Interviewer: The target is VacJ from Desulfobacterales: MKEITNRSAIIVSPKHPFVEWANLYNESSNEDINQRLEENHIYLIDWAYDEEIDHVISQYYSKIFEYELSSWNSIKKEWPQNMSYELFREWFECRVSNDLFDLETEAIESEKL

The starting nanobody, numbered sequentially along its chain, is: QVQLQESGGGLVQAGGSLRLSCAASGSVSIFAFRGWYRQAPGKQREFVAISFQETKYYAGSVKGRFTISRDNAKNTVYLQMNSLEPEDTAVYYCNVLQGNDYYWGQGTQVTVSA

The two are predicted to dock like this:
């Protein structure tokens, strides 16, 4: 087992406002609300102390917000107006974990998006 | 922490119009979803209209006849209902979604006679 020492994870969970917005604009949005509320995404950042975490999230929130919105609706004119950090925190719950462990032996692979 | 009070329901003949109001007490965010739902006897509650910022959405059965609007100064949302049909007979509920919380009014009866 290996510990990943130079990263923290932001776990981003949808709240009801994001799910309601996504359901209005997505033609395949016949999914039940509870299933959408369980869809989490993990974003890796440089390792951060607990007291720095709110500041770090505030630096990345717009990129995260845009990614989350674009995965459901790429038409930017249909996105919320005034995409502020306050709105982001109303639409998503963020948790941070500084303890990441890799149970596998092969290196993590990545693909540019 | 948000309380909602609907008004403006009543009896109207088919083809007529009504305007429903939903006054909110308490703090309602500018990011809140504000909407109208209805429930006819023996049926499930169904979506009618919703407003989010400058965007408005309508159920297909009411599109072109109903208009949602808001007056932020009065903390009130409206539903203008035109060309009413007997099938529009229901209890109409307003709601607010802000943060992760849903708030509902008590409902106002709309009855459309043939």
């Amino acid at each position: 087992m290996k510990e990943i020492t130079n990263r923290s994870a932001i776990i981003v969970s949808p709240k009801h406002p994001f799910v309601e917005w996504a359901n209005l604009y997505n033609e395949s949005s016949n999914e039940d609300i509870n299933q959408r509320l369980e869809e989490n995404h993990i974003y890796l950042i440089d390792w951060a102390y607990d007291e720095e975490i709110d500041h770090v999230i505030s630096q990345y929130y717009s990129k995260i917000f845009e990614y989350e919105l674009s995965s459901w609706n790429s038409i930017k004119k249909e996105w919320p107006q005034n995409m502020s950090y306050e709105l982001f925190r109303e639409w998503f719950e963020c948790r941070v974990s500084n303890d990441l462990f890799d149970l596998e032996t092969e290196a993590i692979e990545s693909e540019k998006l | 922490q948000v309380q909602l009070q609907e008004s403006g329901g009543g009896l109207v003949q088919a083809g007529g119009s009504l305007r429903l109001s939903c006054a909110a007490s308490g703090s309602v965010s500018i990011f809140a979803f504000r909407g109208w739902y209805r429930q006819a006897p023996g049926k499930q509650r169904e979506f009618v209209a919703i407003s989010f910022q400058e965007t408005k959405y309508y159920a297909g059965s009411v599109k072109g006849r109903f208009t949602i609007s808001r007056d932020n100064a009065k903390n009130t949302v409206y539903l203008q209902m035109n060309s009413l049909e007997p099938e529009d007979t229901a209890v109409y509920y307003c709601n607010v979604l802000q943060g992760n919380d849903y708030y509902w009014g008590q409902g106002t009866q709309v009855t459309v006679s043939a």

Designer: Every structure and binding outcome here is computed rather than measured.

Interviewer: In the binder's CDR1, Phe31 rests against the target's Leu87. Is predicted binding up, down or flat after F31I?

Designer: Up, so this variant becomes the running best. Ile31 keeps the Leu87 contact. Elsewhere in the binder, Phe52 gains the target's Trp21 and Leu24, Gln53 hydrogen-bonds to the Trp79 backbone, and Leu97 loses Pro17. The smaller side chain may let neighbouring CDR2 settle closer.

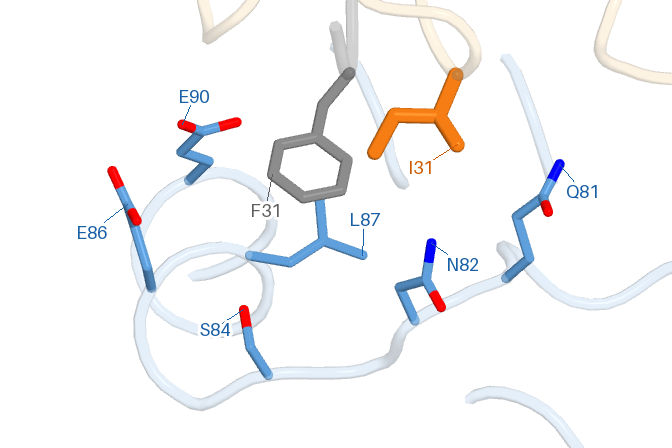
F31I is shown with the old side chain gray, the new one orange, and target residues, including Gln81, Leu87 and Glu90, blue. Throughout, dashed lines are the polar contacts of just the one model drawn; the text follows the consensus of the predictions, so the two can differ.

Interviewer: Leu97 in CDR3 lies against the target's His16 and Glu20. Would you label L97D a gain, a loss or neutral?

Designer: A large predicted loss, with no reliable placement of the nanobody. Aspartate removes hydrophobic surface and probably puts a negative charge too close to that of Glu20.

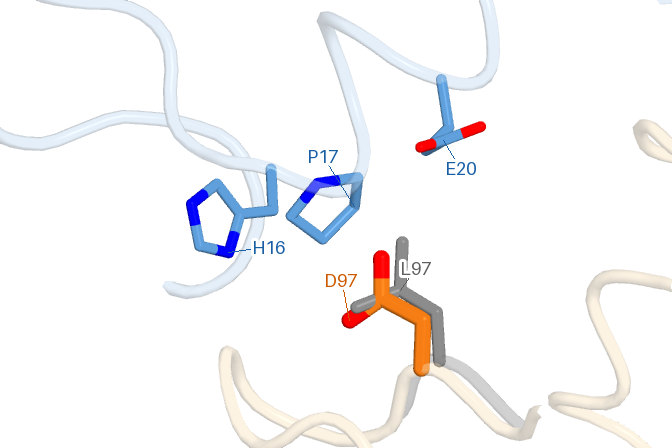
L97D is overlaid on the earlier pose beside target His16, Pro17 and Glu20.

Interviewer: In the running best, Tyr57 of CDR2 only grazes the target's Leu24. Is Y57L harmful or helpful to the complex?

Designer: Helpful, by prediction, and it is carried forward with F31I. Leu57 now packs against Leu24, which suggests that a compact aliphatic side chain fits this hydrophobic spot better than a long aromatic one.

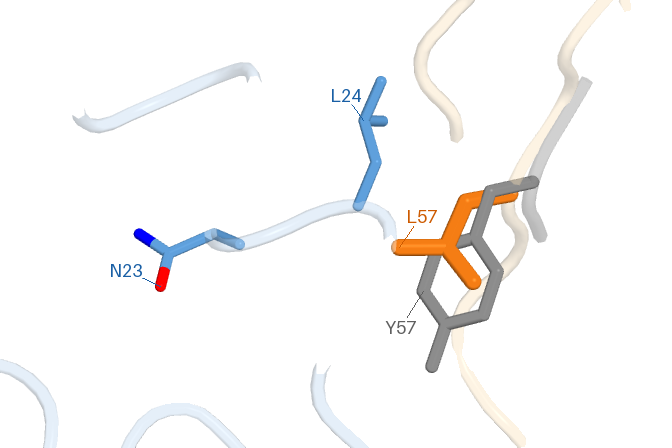
Y57L is shown with target Asn23 and Leu24.

Interviewer: Phe52 in CDR2 contacts the target's Trp21, Leu24, Pro80 and Trp91. Does F52M do anything to binding at all?

Designer: Yes, it is predicted to weaken it greatly, and no dependable pose emerges. Methionine is hydrophobic too, but its flexible chain probably cannot replace a flat, rigid ring among tryptophans and proline.

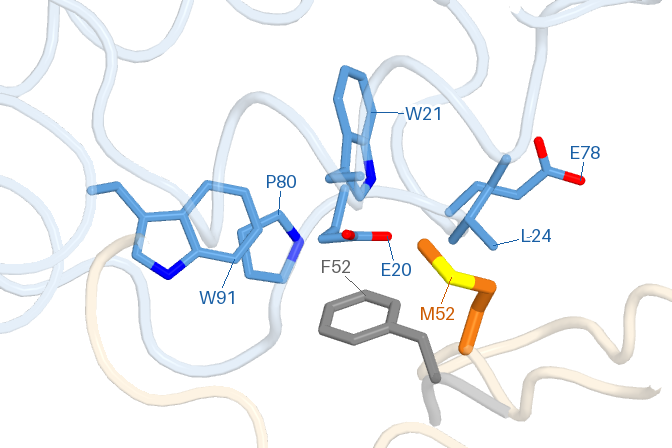
F52M is overlaid on the earlier pose near target Trp21, Leu24, Pro80 and Trp91.

Interviewer: Thr55, also in CDR2, touches the target's Tyr25 and hydrogen-bonds to it. Would you keep T55V or drop it?

Designer: Drop it; predicted binding suffers. Val55 contacts the target's Leu24 instead of Tyr25. Valine has nearly the shape of threonine but lacks its hydroxyl, so the missing hydrogen bond is the likely cost.

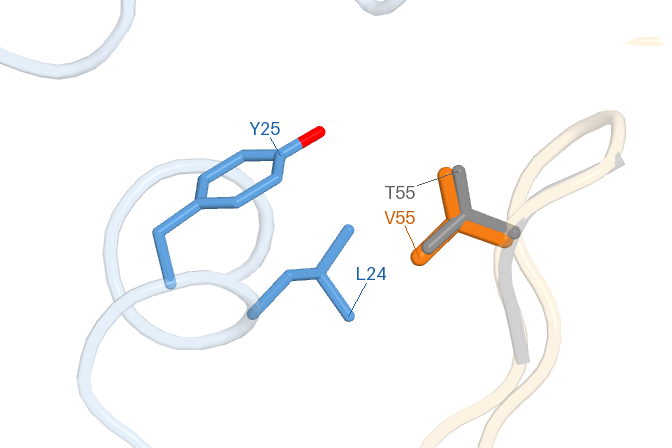
T55V is shown with target Leu24 and Tyr25.

Interviewer: Tyr102 in CDR3 leans on the target's His16 and Glu20, with a hydrogen bond to the latter. What verdict would you give Y102H?

Designer: Unfavourable; computed binding falls sharply, and the pose is uncertain. Histidine can form hydrogen bonds, but it may be too short to reach Glu20 while covering His16.

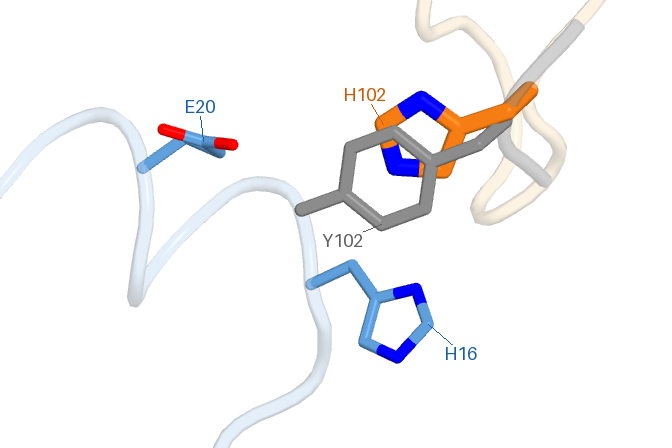
Y102H is shown with target His16 and Glu20.

Interviewer: Phe33 in CDR1 sits among the target's Pro17, Glu20, Trp21 and Trp91. Up, down or flat after F33N?

Designer: Far down in the prediction, with no convincing bound arrangement. A small polar amide presumably leaves this largely hydrophobic patch unfilled.

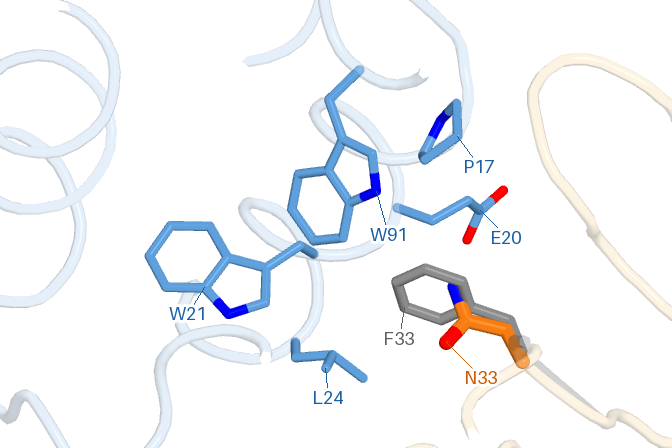
F33N is overlaid on the earlier pose near target Pro17, Glu20, Trp21 and Trp91.

Interviewer: Back to the binder's Leu97, against the target's His16 and Glu20. Is L97I a gain, a loss or neutral?

Designer: A large predicted loss, leaving no trustworthy contacts to inspect. Charge cannot explain this one. Isoleucine branches closer to the backbone than leucine, so I infer that shape matters here as well as hydrophobicity.

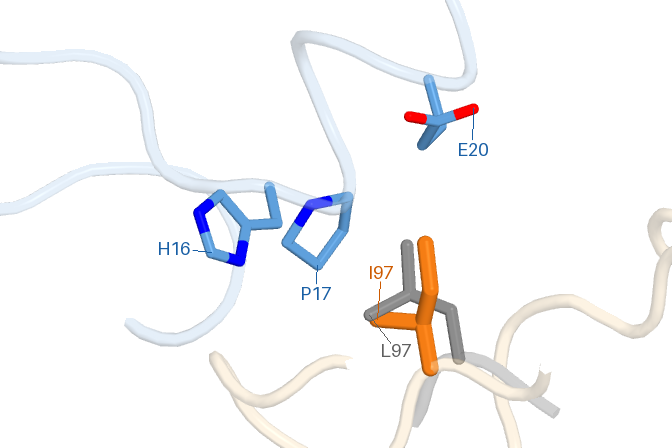
L97I is shown with target His16, Pro17 and Glu20.

Interviewer: The binder's Ile31 touches the target's Leu87. Does I31N help or harm the complex?

Designer: It helps the modelled complex, and Asn31 joins Leu57 in the running best. It keeps Leu87, adds the target's Pro80 and Gln81, and hydrogen-bonds to the Gln81 backbone. The binder's Ile30 also reaches Gln81, while its Gln53 loses hydrogen bonds to the Trp79 and Gln81 backbones. A small amide seems to suit this target loop well enough to repay that loss.

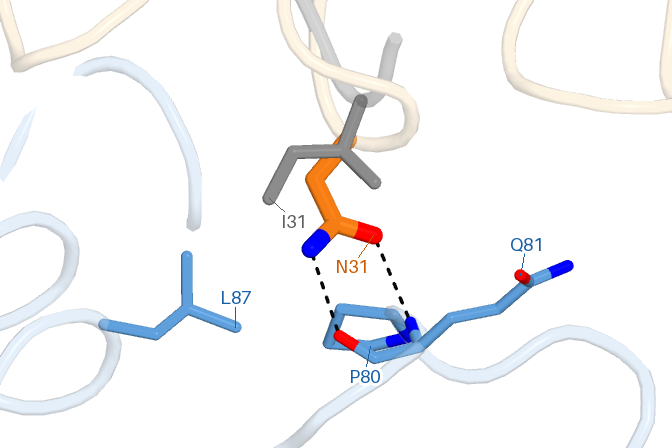
I31N is shown with target Pro80, Gln81 and Leu87.

Interviewer: With Ile30 of CDR1 now against the target's Gln81, does I30P change binding at all?

Designer: Yes, predicted binding is much weaker. Pro30 makes no consistent contact, the nanobody shifts, and its Asn31 loses Pro80 and Gln81, hydrogen bond included. New contacts from binder Ser29, Ile50 and Phe52 to target Glu90, Leu24 and Leu87, respectively, do not compensate. Proline's restricted backbone probably reshapes CDR1.

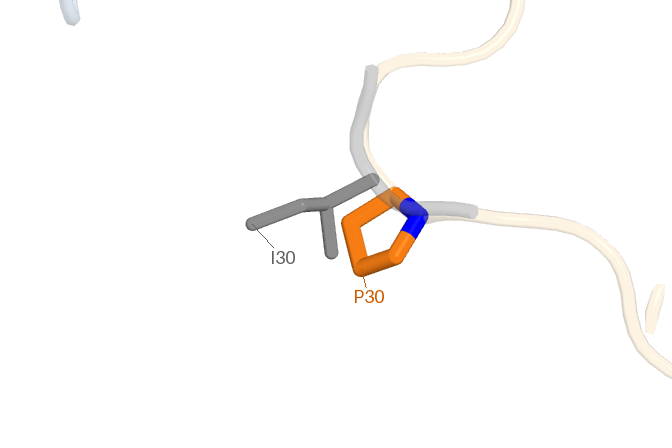
I30P is shown with the old binder overlaid on the new pose and no target residue near enough to draw.

Interviewer: Gly99 in CDR3 just brushes the target's Glu90. Keep G99Y or drop it?

Designer: Either way; predicted binding hardly shifts, so the running best retains glycine. Tyr99 lies against Glu90 and hydrogen-bonds to it through its own backbone, while the binder's Phe33 loses a contact it has by now made with the target's Leu24. These changes may cancel out.

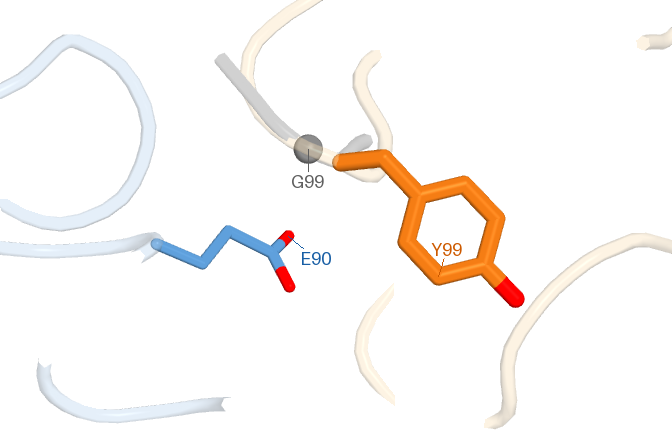
G99Y is shown with target Glu90.

Interviewer: The binder's Asn31 contacts the target's Pro80, Gln81 and Leu87, and bonds to the Gln81 backbone. What is your verdict on N31Y?

Designer: Unfavourable; expected binding drops a long way. Tyr31 keeps Pro80 and Leu87, but its packing and hydrogen bond move from Gln81 to the target's Asn82. The binder's Gln53 regains Pro80 and the Gln81 backbone, while its Ile30 loses Gln81 and its Asn100 loses Pro17. As with the original phenylalanine, a ring here may be too bulky for the surrounding loops to seat well.

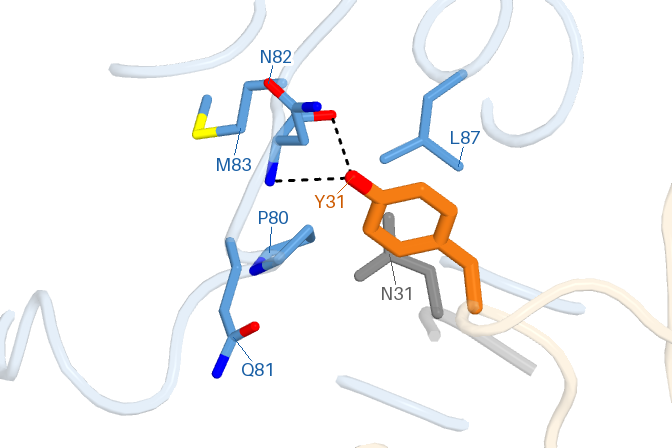
N31Y is shown with target Pro80, Gln81, Asn82, Met83 and Leu87.

Interviewer: The binder's Phe52 now touches the target's Trp79 as well as Trp21, Leu24, Pro80 and Trp91. Where does binding go after F52T: up, down or flat?

Designer: Steeply down, as predicted, and the nanobody has no well-defined position. Threonine is probably too small and polar for this pocket. Together with methionine, it points to a need for the aromatic ring.

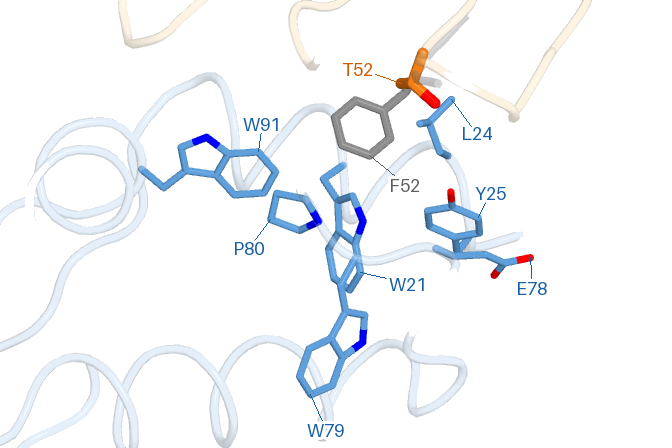
F52T is overlaid on the earlier pose near target Trp21, Leu24, Trp79, Pro80 and Trp91.

Interviewer: Take the binder's Ile30 again, resting on the target's Gln81. Is I30T a gain, a loss or neutral?

Designer: Neutral in the prediction, so isoleucine stays. Thr30 only skims Gln81, suggesting that this contact contributes little and that proline's problem lies in the backbone.

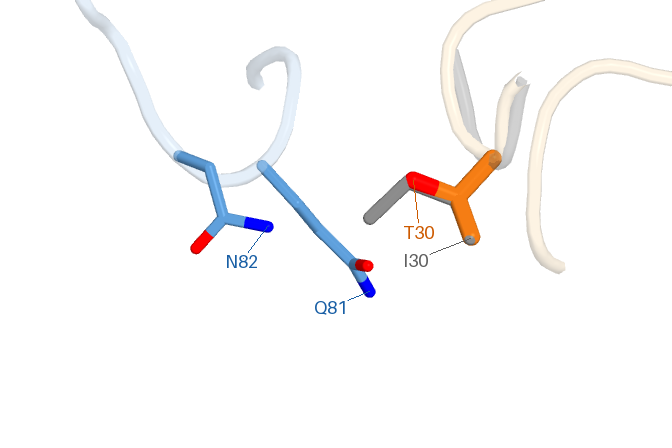
I30T is shown with target Gln81 and Asn82.

Interviewer: The binder's Phe33 is surrounded by the target's Pro17, Glu20, Trp21, Leu24 and Trp91. Is F33Y harmful or helpful?

Designer: Very harmful to the predicted complex, which has no reliable pose. Tyrosine adds only a hydroxyl, so the site may lack either room for it or a partner to satisfy it once buried.

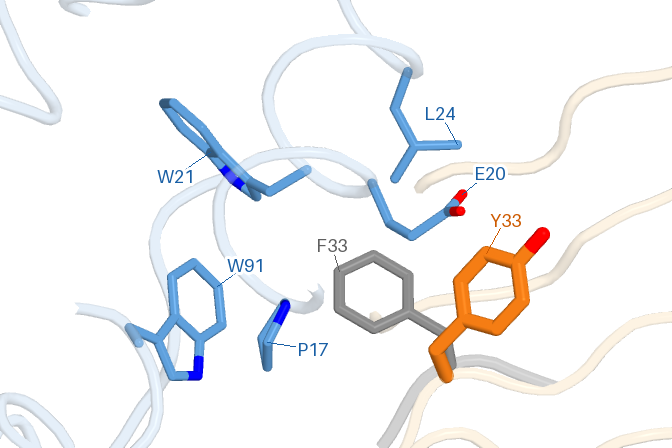
F33Y is overlaid on the earlier pose near target Pro17, Glu20, Trp21, Leu24 and Trp91.

Interviewer: The binder's Leu57 sits against the target's Leu24. Does L57I do anything to binding?

Designer: Yes, it greatly weakens computed binding. Ile57 still touches Leu24, but the pose moves. The binder's Ile30 loses the target's Gln81, and its Asn31 loses Pro80 and the Gln81 backbone bond, though its Gln53 gains such a bond. The local contact does not explain the drop; the different branching may tilt the nanobody.

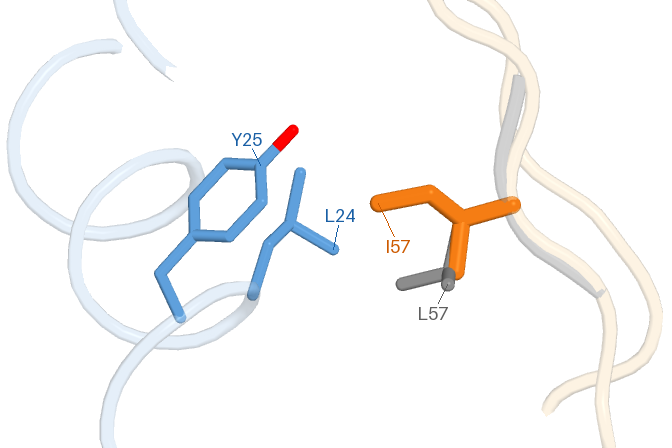
L57I is shown near target Leu24 and Tyr25, with the old binder overlaid on the new pose.

Interviewer: Which design is best overall?

Designer: The one carrying F31N/Y57L, with position 31 reached by way of isoleucine. It is predicted to bind far better than the start, with moderate confidence in the modelled interface. Its sequence is: QVQLQESGGGLVQAGGSLRLSCAASGSVSINAFRGWYRQAPGKQREFVAISFQETKLYAGSVKGRFTISRDNAKNTVYLQMNSLEPEDTAVYYCNVLQGNDYYWGQGTQVTVSA

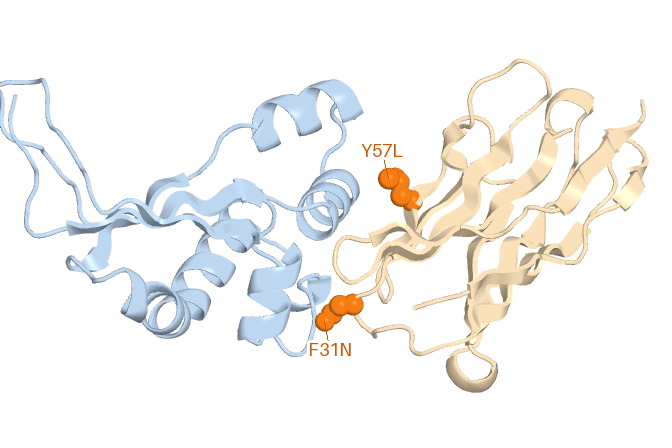
The whole final complex is shown with the target pale blue, the binder pale orange and the F31N/Y57L side chains as orange spheres.

Interviewer: What does this target want from a binder?

Designer: The predictions favour a hydrophobic centre, with phenylalanines at binder positions 33 and 52 against the target's Trp21, Leu24 and Trp91. Beside it, they favour leucine at 57 for the target's Leu24 and a hydroxyl at 55 for its Tyr25. In CDR3, Leu97 and Tyr102 cover the target's His16 and Glu20, with the tyrosine supplying a hydrogen bond. At binder position 31, a small amide that reaches the target's Gln81 backbone fares best. Positions 30 and 99 look more forgiving, accepting threonine and tyrosine respectively.

They disfavour an aromatic ring at 31, proline at 30, a negative charge at 97 and losing either central ring. They also argue against assuming that a similar residue is safe: F33Y, L57I, L97I and Y102H all look modest, yet each carries a large predicted cost.